Mutating a nanobody against an IS402-like domain protein

The target is an insertion element IS402-like domain-containing protein from Burkholderiaceae.

Target sequence: MRAFARAPLFREVTDTEWQLIAPLLPELQGRVENRGRPGADARAVFNGMLWVLYSRSSWHAMPDRYPSFQTCHRRYRKWYDSGALKRVTVALSDSIGHELYELIRSRTAWYSSL

Starting nanobody, numbered sequentially along the chain: DVQLVESGGGLVQPGGSLRLSCAYSGSIGRLLLIDWYRQAPGKERELVAGIIPSDSGYADSTNYADSVKGRFTISRDSAKNTVYLQMNSLKPEDTAVYYCNALYKRGNKSYLYWGQGTQVTVSS

Predicted structure:
Amino acid sequence: MRAFARAPLFREVTDTEWQLIAPLLPELQGRVENRGRPGADARAVFNGMLWVLYSRSSWHAMPDRYPSFQTCHRRYRKWYDSGALKRVTVALSDSIGHELYELIRSRTAWYSSL
Amino acid sequence: DVQLVESGGGLVQPGGSLRLSCAYSGSIGRLLLIDWYRQAPGKERELVAGIIPSDSGYADSTNYADSVKGRFTISRDSAKNTVYLQMNSLKPEDTAVYYCNALYKRGNKSYLYWGQGTQVTVSS
């Protein structure tokens, strides 16, 4: 019928989206301004995670432009277990939040066990 | 500014019940979620239960840690600005300080608020 149905398309977070979620990540809570650029590393990890979720690929298929897949997978697990990913999806509810929630749920069985 | 005040903690025997309350007051923006966490001595703080209001763009939903499913129930009275955690069939393993946590959004920023906590002790 139509040429394209609306499907979730991968893109990296915008600066506005990052401002909303960075304070919710455990590594970035508190005063970190004088500690180099841990926010830049975390943002790259988050974007690598988004690539994996949106592409529905295995972690080790992640492009080399992102931090190592071991790092991104480990951070995803910590963020999932700590409740940070839940907070991220809610904070982004005006943009990709609902989409991201569904991608996480389908991959990690998040909320499906409730 | 936002304040969260927990109440309802105490000492209870195994198998007993308690109801925790989290009263949230003040205004910084739109309330996005309220969660209950707990921290036992020597352990990391863990998510226990949470509630996402239906106006957040998700179906109204509650979630529970596996260790409390079927025993704990989270609910919200929006008219009283209060979230409740009904805790039934309490076990010694439920002994912890219970914290209320709220996420607010204002403009392009997110704000997390924590209560001071309320002690729950389950012992014979």

All structures and binding outcomes here are computed predictions, and none has been tested experimentally.

What does I52F+S56G+S110F do to the starting nanobody? In CDR2, Ile52 rests against target Lys86 and Val90, and Ser56 grazes target Ser93. In CDR3, Ser110 hydrogen-bonds to the backbone of target Leu20 and touches Leu20 and Leu24. The mutant ranks far worse and has no reliable binding pose. Phenylalanine may be too bulky at either site, and at 110 it removes the hydrogen-bonding hydroxyl.

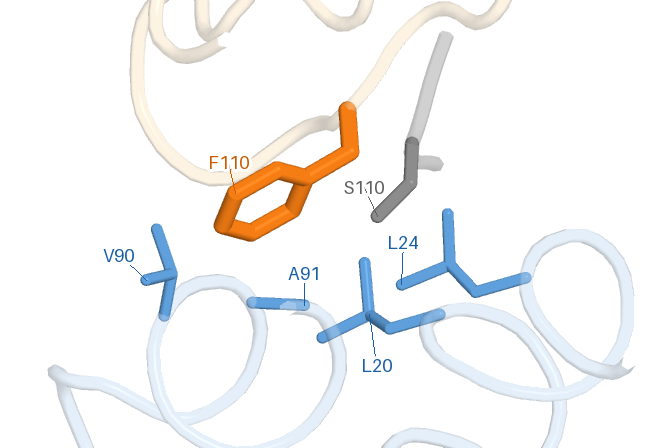
S110F beside target Leu20, Leu24, Val90 and Ala91, with the old side chain gray, the new one orange and target residues blue. Only one of the repeated predictions is pictured each time, with dashes for its possible hydrogen bonds; the description keeps to bonds found in a majority of the models.

How does I28T+Y58G+K105R fare? Ile28 in CDR1 makes no lasting contact, while Tyr58 in CDR2 touches target Val90 and His98 and hydrogen-bonds to the Thr89 backbone. Lys105 in CDR3 lies against target Leu20 and forms a salt bridge with Asp94. The modelled interface improves, making this the best design so far. Arg105 keeps both contacts, while Thr28 and Gly58 have none. Binder Leu33 gains target Lys86 and binder Leu103 gains Val90, though binder Tyr37 packs less against Arg87. The tyrosine at 58 appears dispensable, but no single mutation can be credited.

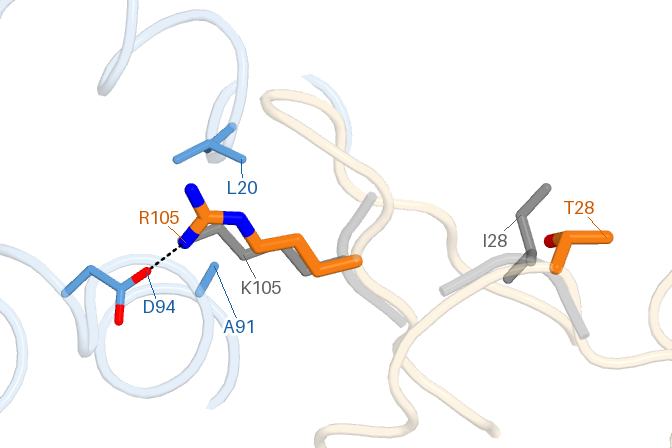
K105R and I28T, with target Leu20, Ala91 and Asp94.

What happens with N108G+S110N? In CDR3, Asn108 leans on target Thr16, and Ser110 holds the Leu20 backbone. The mutant is predicted to diminish binding greatly. The nanobody docks differently, with Asn110 hydrogen-bonding to target Val90, Ala91, Ser93 and Asp94, and Gly108 skimming Asp94. These new bonds apparently cannot replace the original fit.

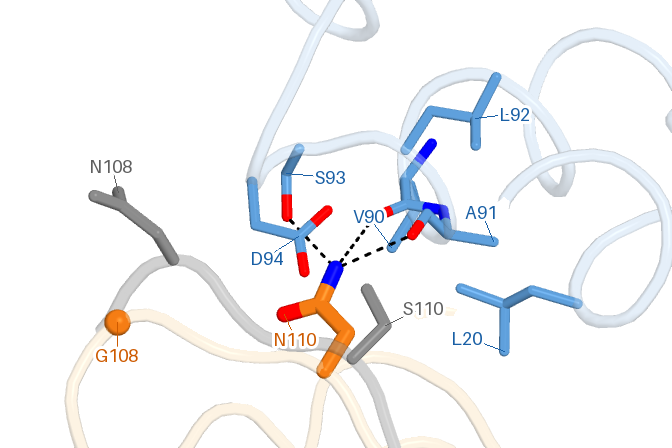
S110N and N108G, with the old binder laid onto the new pose, near target Leu20 and Val90 through Asp94.

And D55R+K109R? Asp55 in CDR2 has no steady partner, and Lys109 in CDR3 only brushes target Gln19 and Leu20. This pair is expected to enhance affinity and is carried forward. Arg109 remains peripheral, while Arg55 just reaches target Asp94. Replacing a negative charge with a positive one near that aspartate plausibly helps.

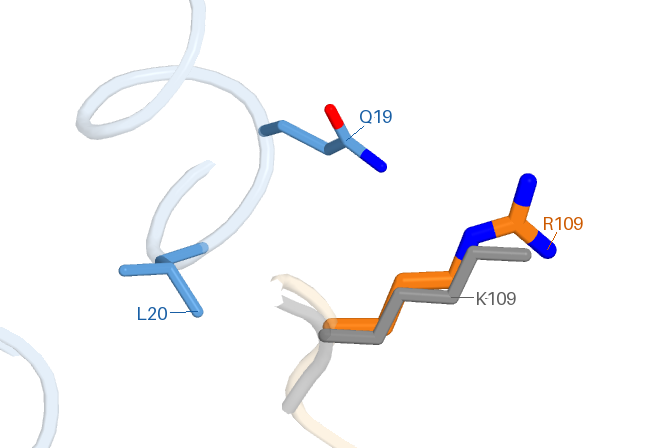
K109R beside target Gln19 and Leu20.

Where does L33F+I52L+R105P lead? Leu33 in CDR1 sits against target Lys86, Arg87 and Val90, Ile52 touches Val90, and Arg105 pairs with Asp94. The mutant is predicted to destabilize the complex severely, leaving no dependable pose. Proline removes the salt bridge and constrains the loop, and phenylalanine may overcrowd the space at 33.

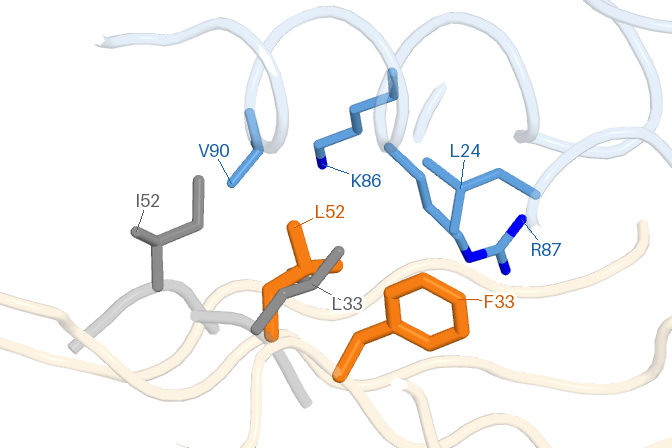
L33F and I52L, with target Leu24, Lys86, Arg87 and Val90.

What about L33P+R55K+L112R? Besides the packing of Leu33 and the light touch of Arg55 on target Asp94, this alters Leu112 in CDR3, which contacts target Leu24 and Arg87. The modelled interface deteriorates sharply, and no trustworthy pose emerges. Arg112 would put a positive charge beside target Arg87, and proline could distort CDR1.

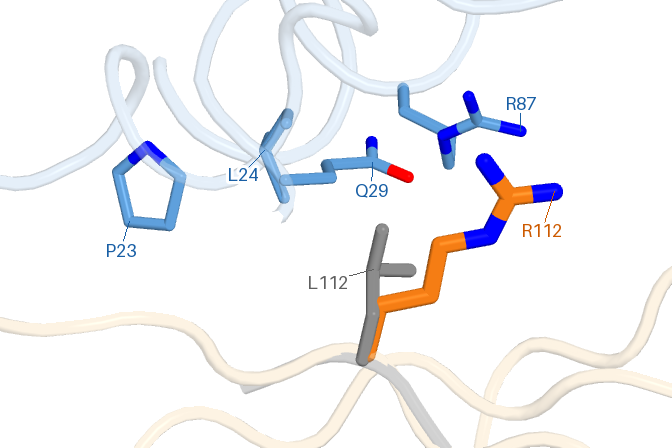
L112R laid onto the earlier pose, near target Pro23, Leu24, Gln29 and Arg87.

How does the nanobody respond to L32F+N108K+S110N? Leu32 in CDR1 meets target Val90, Asn108 meets Thr16, and Ser110 bonds to Leu20. The mutant ranks much worse and cannot be placed with confidence. Both mutants carrying Asn110 have lost the original pose, hinting that an amide cannot stand in for the small hydroxyl.

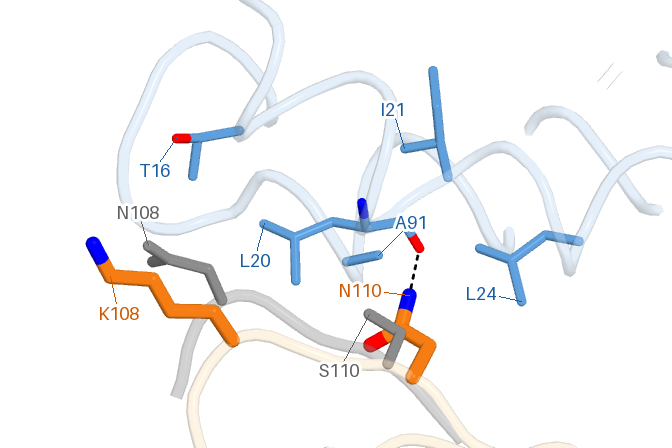
S110N and N108K, with target Thr16, Leu20, Ile21, Leu24 and Ala91.

What comes of G29A+Y104F+Y111L? Binder Gly29 in CDR1 and binder Tyr104 and Tyr111 in CDR3 all lack steady target contacts. The combination is predicted to boost binding and becomes the best design so far. The new residues make no lasting contact either. However, binder Asn101 regains a hydrogen bond to target Arg87 and the Asn108 backbone bonds to target Gln19, while binder Ile52 leaves Val90. The effect may be indirect, through loop shape.

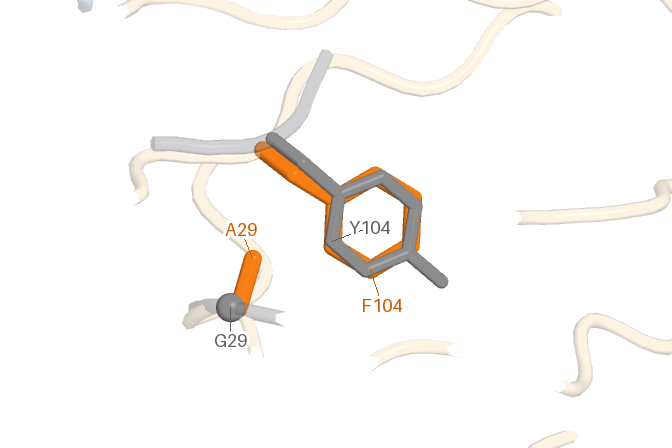
G29A and Y104F, with no target residue close enough to be drawn.

What is the effect of L33G+R105Q+R109P? Leu33 now packs against target Lys86 and Val90, Arg105 bridges to Asp94, and Arg109 skims Gln19 and Leu20. Expected affinity drops steeply, with no credible pose. Glycine strips away a hydrophobic contact, glutamine cannot form the salt bridge, and proline may bend CDR3.

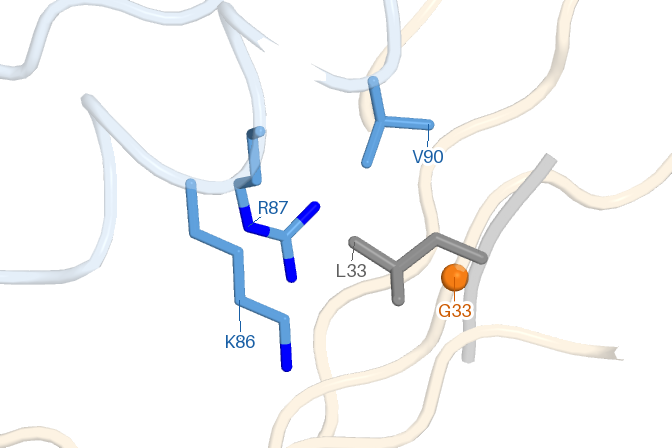
L33G, with target Lys86, Arg87 and Val90.

How does F104Y+R105K+N108D compare? Phe104 has no steady contact, Arg105 engages target Leu20 and Asp94, and Asn108 touches Thr16 and bonds to Gln19. This mutant ranks worse. Tyr104 stays out of contact and Lys105 keeps both partners, but Asp108 retains only Thr16. The missing Gln19 bond may contribute, as may undoing two earlier mutations.

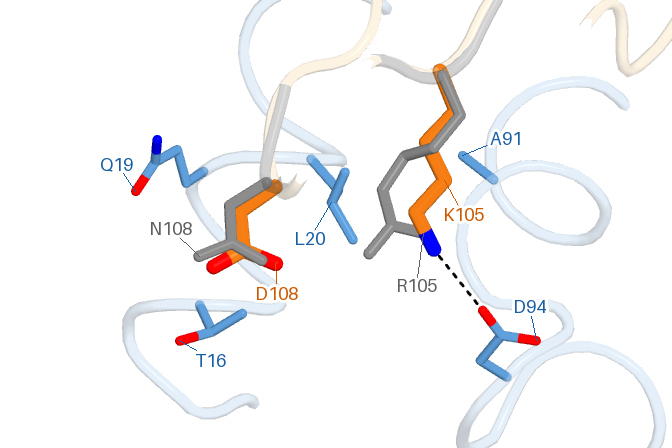
R105K and N108D, with target Thr16, Gln19, Leu20, Ala91 and Asp94.

What follows from D35S+R55I+L112I? Asp35 in CDR1 forms a salt bridge with target Lys86, Arg55 by now forms one with Asp94, and Leu112 rests on Leu24 and Arg87. The complex is predicted to be far less stable, and its pose is uncertain. Removing both charge pairs is a likely cause, so the subtler change at 112 cannot be judged.

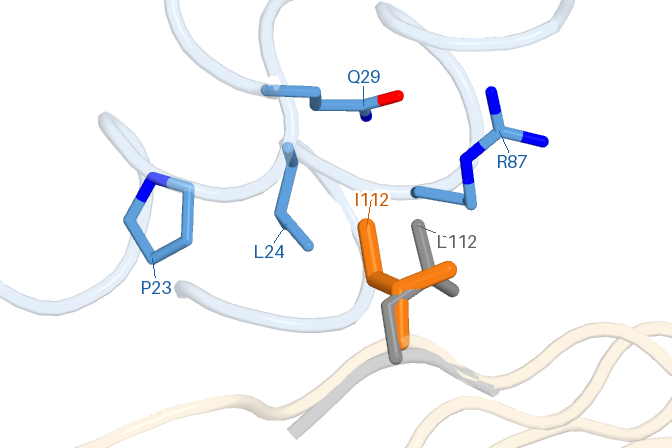
L112I laid onto the earlier pose, near target Pro23, Leu24, Gln29 and Arg87.

And L33R+D35T+R109Q? Leu33 and Asp35 both engage target Lys86, with Leu33 also on Val90, while Arg109 lies at the rim. The modelled interface deteriorates drastically, and no pose is convincing. Adding a positive charge while removing a negative one probably sets CDR1 against target Lys86 and Arg87.

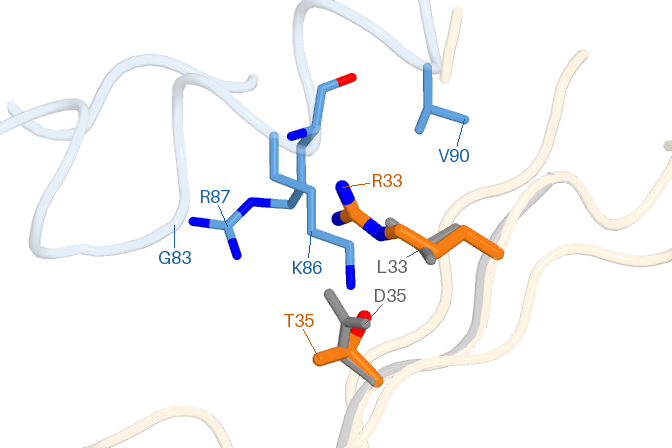
L33R and D35T laid onto the earlier pose, near target Gly83, Lys86, Arg87 and Val90.

What does G50E+L103Q bring? Gly50 in CDR2 hardly reaches target Lys86, while Leu103 in CDR3 nestles among target Leu24, Arg87 and Val90. The pair is expected to reduce affinity. Glu50 gains a salt bridge to Lys86, and Gln103 bonds to the Arg87 backbone but loses Val90. Binder Asn63 and Asn108 also lose their bonds to target Lys86 and Gln19. The new polar contacts seem not to repay the lost packing and bonds.

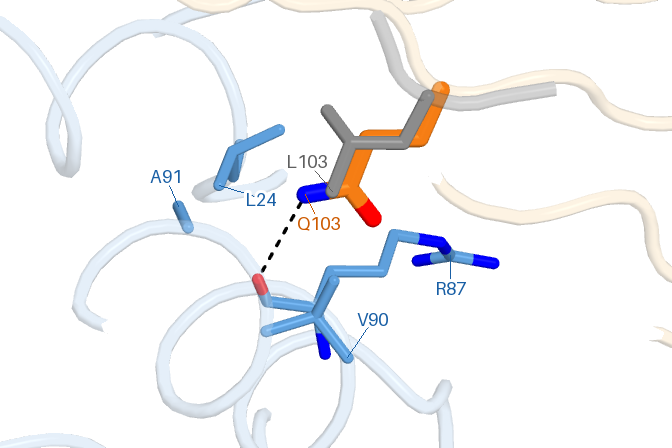
L103Q, with target Leu24, Arg87, Val90 and Ala91.

How does F104Y+N108R+S110A turn out? Phe104 lacks a target partner, Asn108 contacts target Thr16 and Gln19, and Ser110 bonds to Leu20 and touches Leu24. The mutant ranks far worse. Arg108 only grazes Thr16 and Leu20, and Ala110 keeps just Leu24. The Arg55 salt bridge and the contact of Leu103 with target Val90 also vanish, suggesting that loosening this stretch of CDR3 unsettles other parts of the interface.

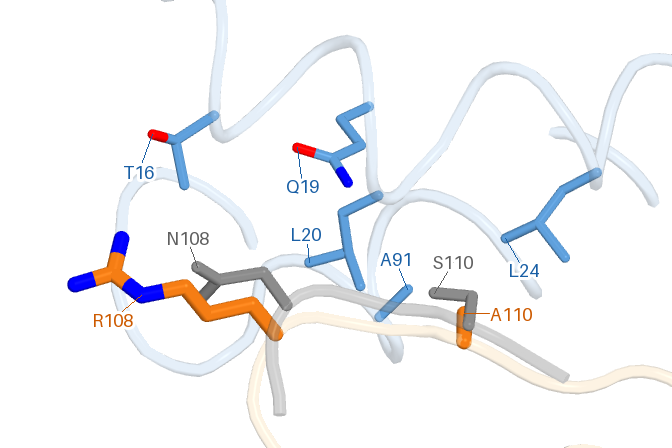
S110A and N108R, with target Thr16, Gln19, Leu20, Leu24 and Ala91.

What about R55S+R105K+S110A? Both arginines pair with target Asp94, and Ser110 bonds to the Leu20 backbone. Predicted binding is greatly diminished. Lys105 preserves its salt bridge, but Ser55 loses contact and Asn108 lets go of target Gln19. Ala110 still touches Leu20 and Leu24 without the hydrogen bond, so small size alone may not suffice there.

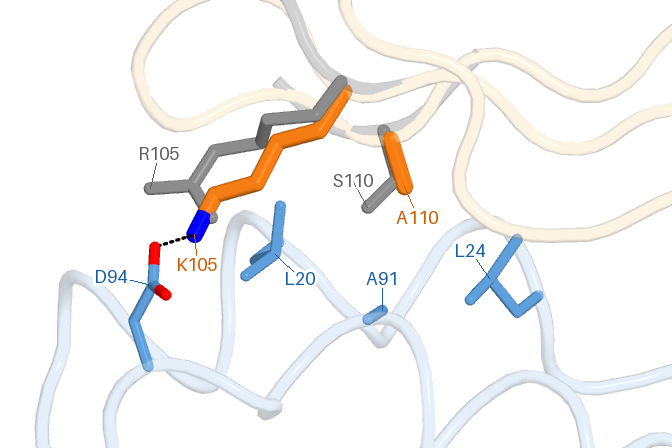
S110A and R105K, with target Leu20, Leu24, Ala91 and Asp94.

Where does N101L+R105K stand? Asn101 in CDR3 hydrogen-bonds to target Arg87, and Arg105 contacts Leu20 and Asp94. The modelled interface deteriorates. Lys105 keeps its contacts and binder Arg30 gains a salt bridge to Asp94, but Leu101 merely packs against Arg87. Binder Leu103, Asn108 and Leu112 lose target Val90, Gln19 and Arg87, respectively. A polar partner for Arg87 may help keep CDR3 seated.

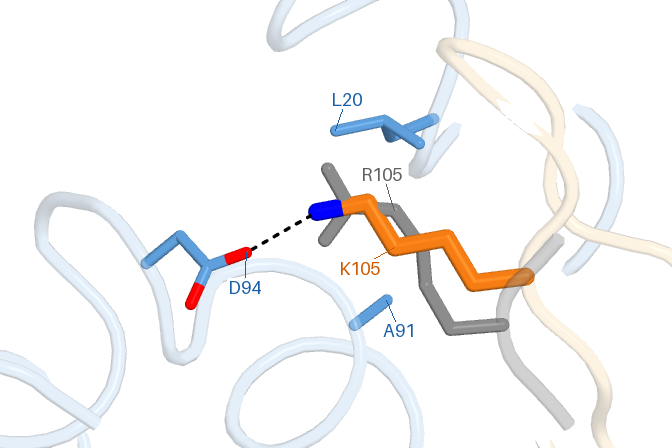
R105K, with target Leu20, Ala91 and Asp94.

What happens under S110W+L112Y? Both original residues touch target Leu24, with Ser110 also bonding to Leu20 and Leu112 reaching Arg87. The mutant is predicted to destabilize the complex heavily, with no reliable pose. Two aromatic side chains probably exceed the room against these target helices.

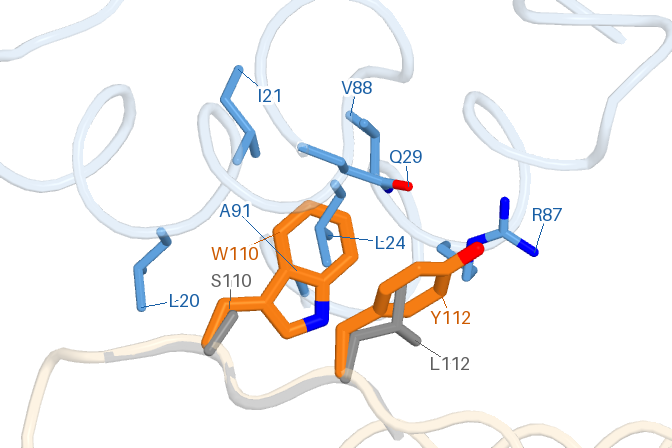
S110W and L112Y laid onto the earlier pose, near target Leu20, Leu24, Gln29, Arg87 and Ala91.

How does L33Y+L103I+R109E perform? Leu33 and Leu103 share target Val90 and also contact Lys86 and Arg87, respectively, while Arg109 brushes Gln19 and Leu20. The mutant ranks much worse and finds no settled pose. Tyrosine's bulk or isoleucine's branching may spoil the packing, though the charge reversal at 109 could also matter.

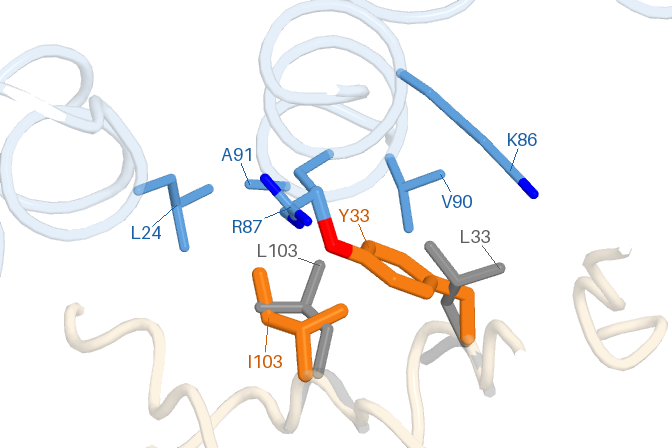
L103I and L33Y, with target Leu24, Lys86, Arg87, Val90 and Ala91.

The best design overall carries I28T+G29A+D55R+Y58G+Y104F+K105R+K109R+Y111L. It ranks far better than the start, and its interface is predicted with confidence.

Final sequence: DVQLVESGGGLVQPGGSLRLSCAYSGSTARLLLIDWYRQAPGKERELVAGIIPSRSGGADSTNYADSVKGRFTISRDSAKNTVYLQMNSLKPEDTAVYYCNALFRRGNRSLLYWGQGTQVTVSS

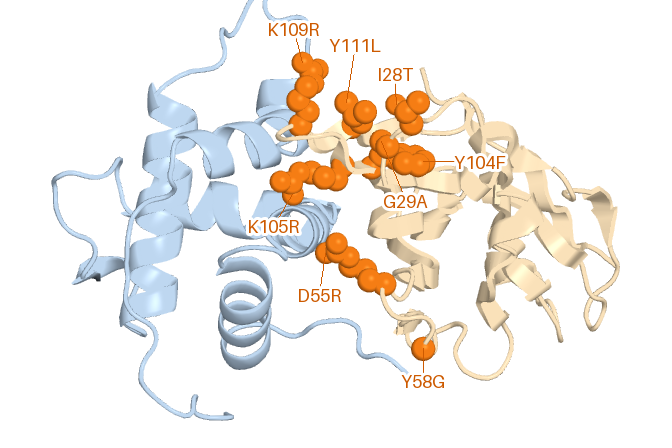
The final complex, with the target pale blue, the binder pale orange and side chains that differ from the start as orange spheres.

The predictions favor a binder that covers the patch around target Leu24, Arg87 and Val90 with leucines at 32, 33, 103 and 112. Around that patch they favor complementary polar groups: Asp35 and Asn63 for target Lys86, Tyr37 and Asn101 for Arg87, and positive side chains at 55 and 105 for Asp94. Ser110 supplies a small hydroxyl for the target Leu20 backbone, and Asn108 reaches target Thr16 and Gln19.

The models disfavor bulky residues or alanine at 110, replacing the central leucines, removing salt bridges, and putting positive charge beside target Lys86 and Arg87. Because mutations always come in groups, each preference is an inference. The predicted gains come mostly from changing peripheral positions while leaving this core intact.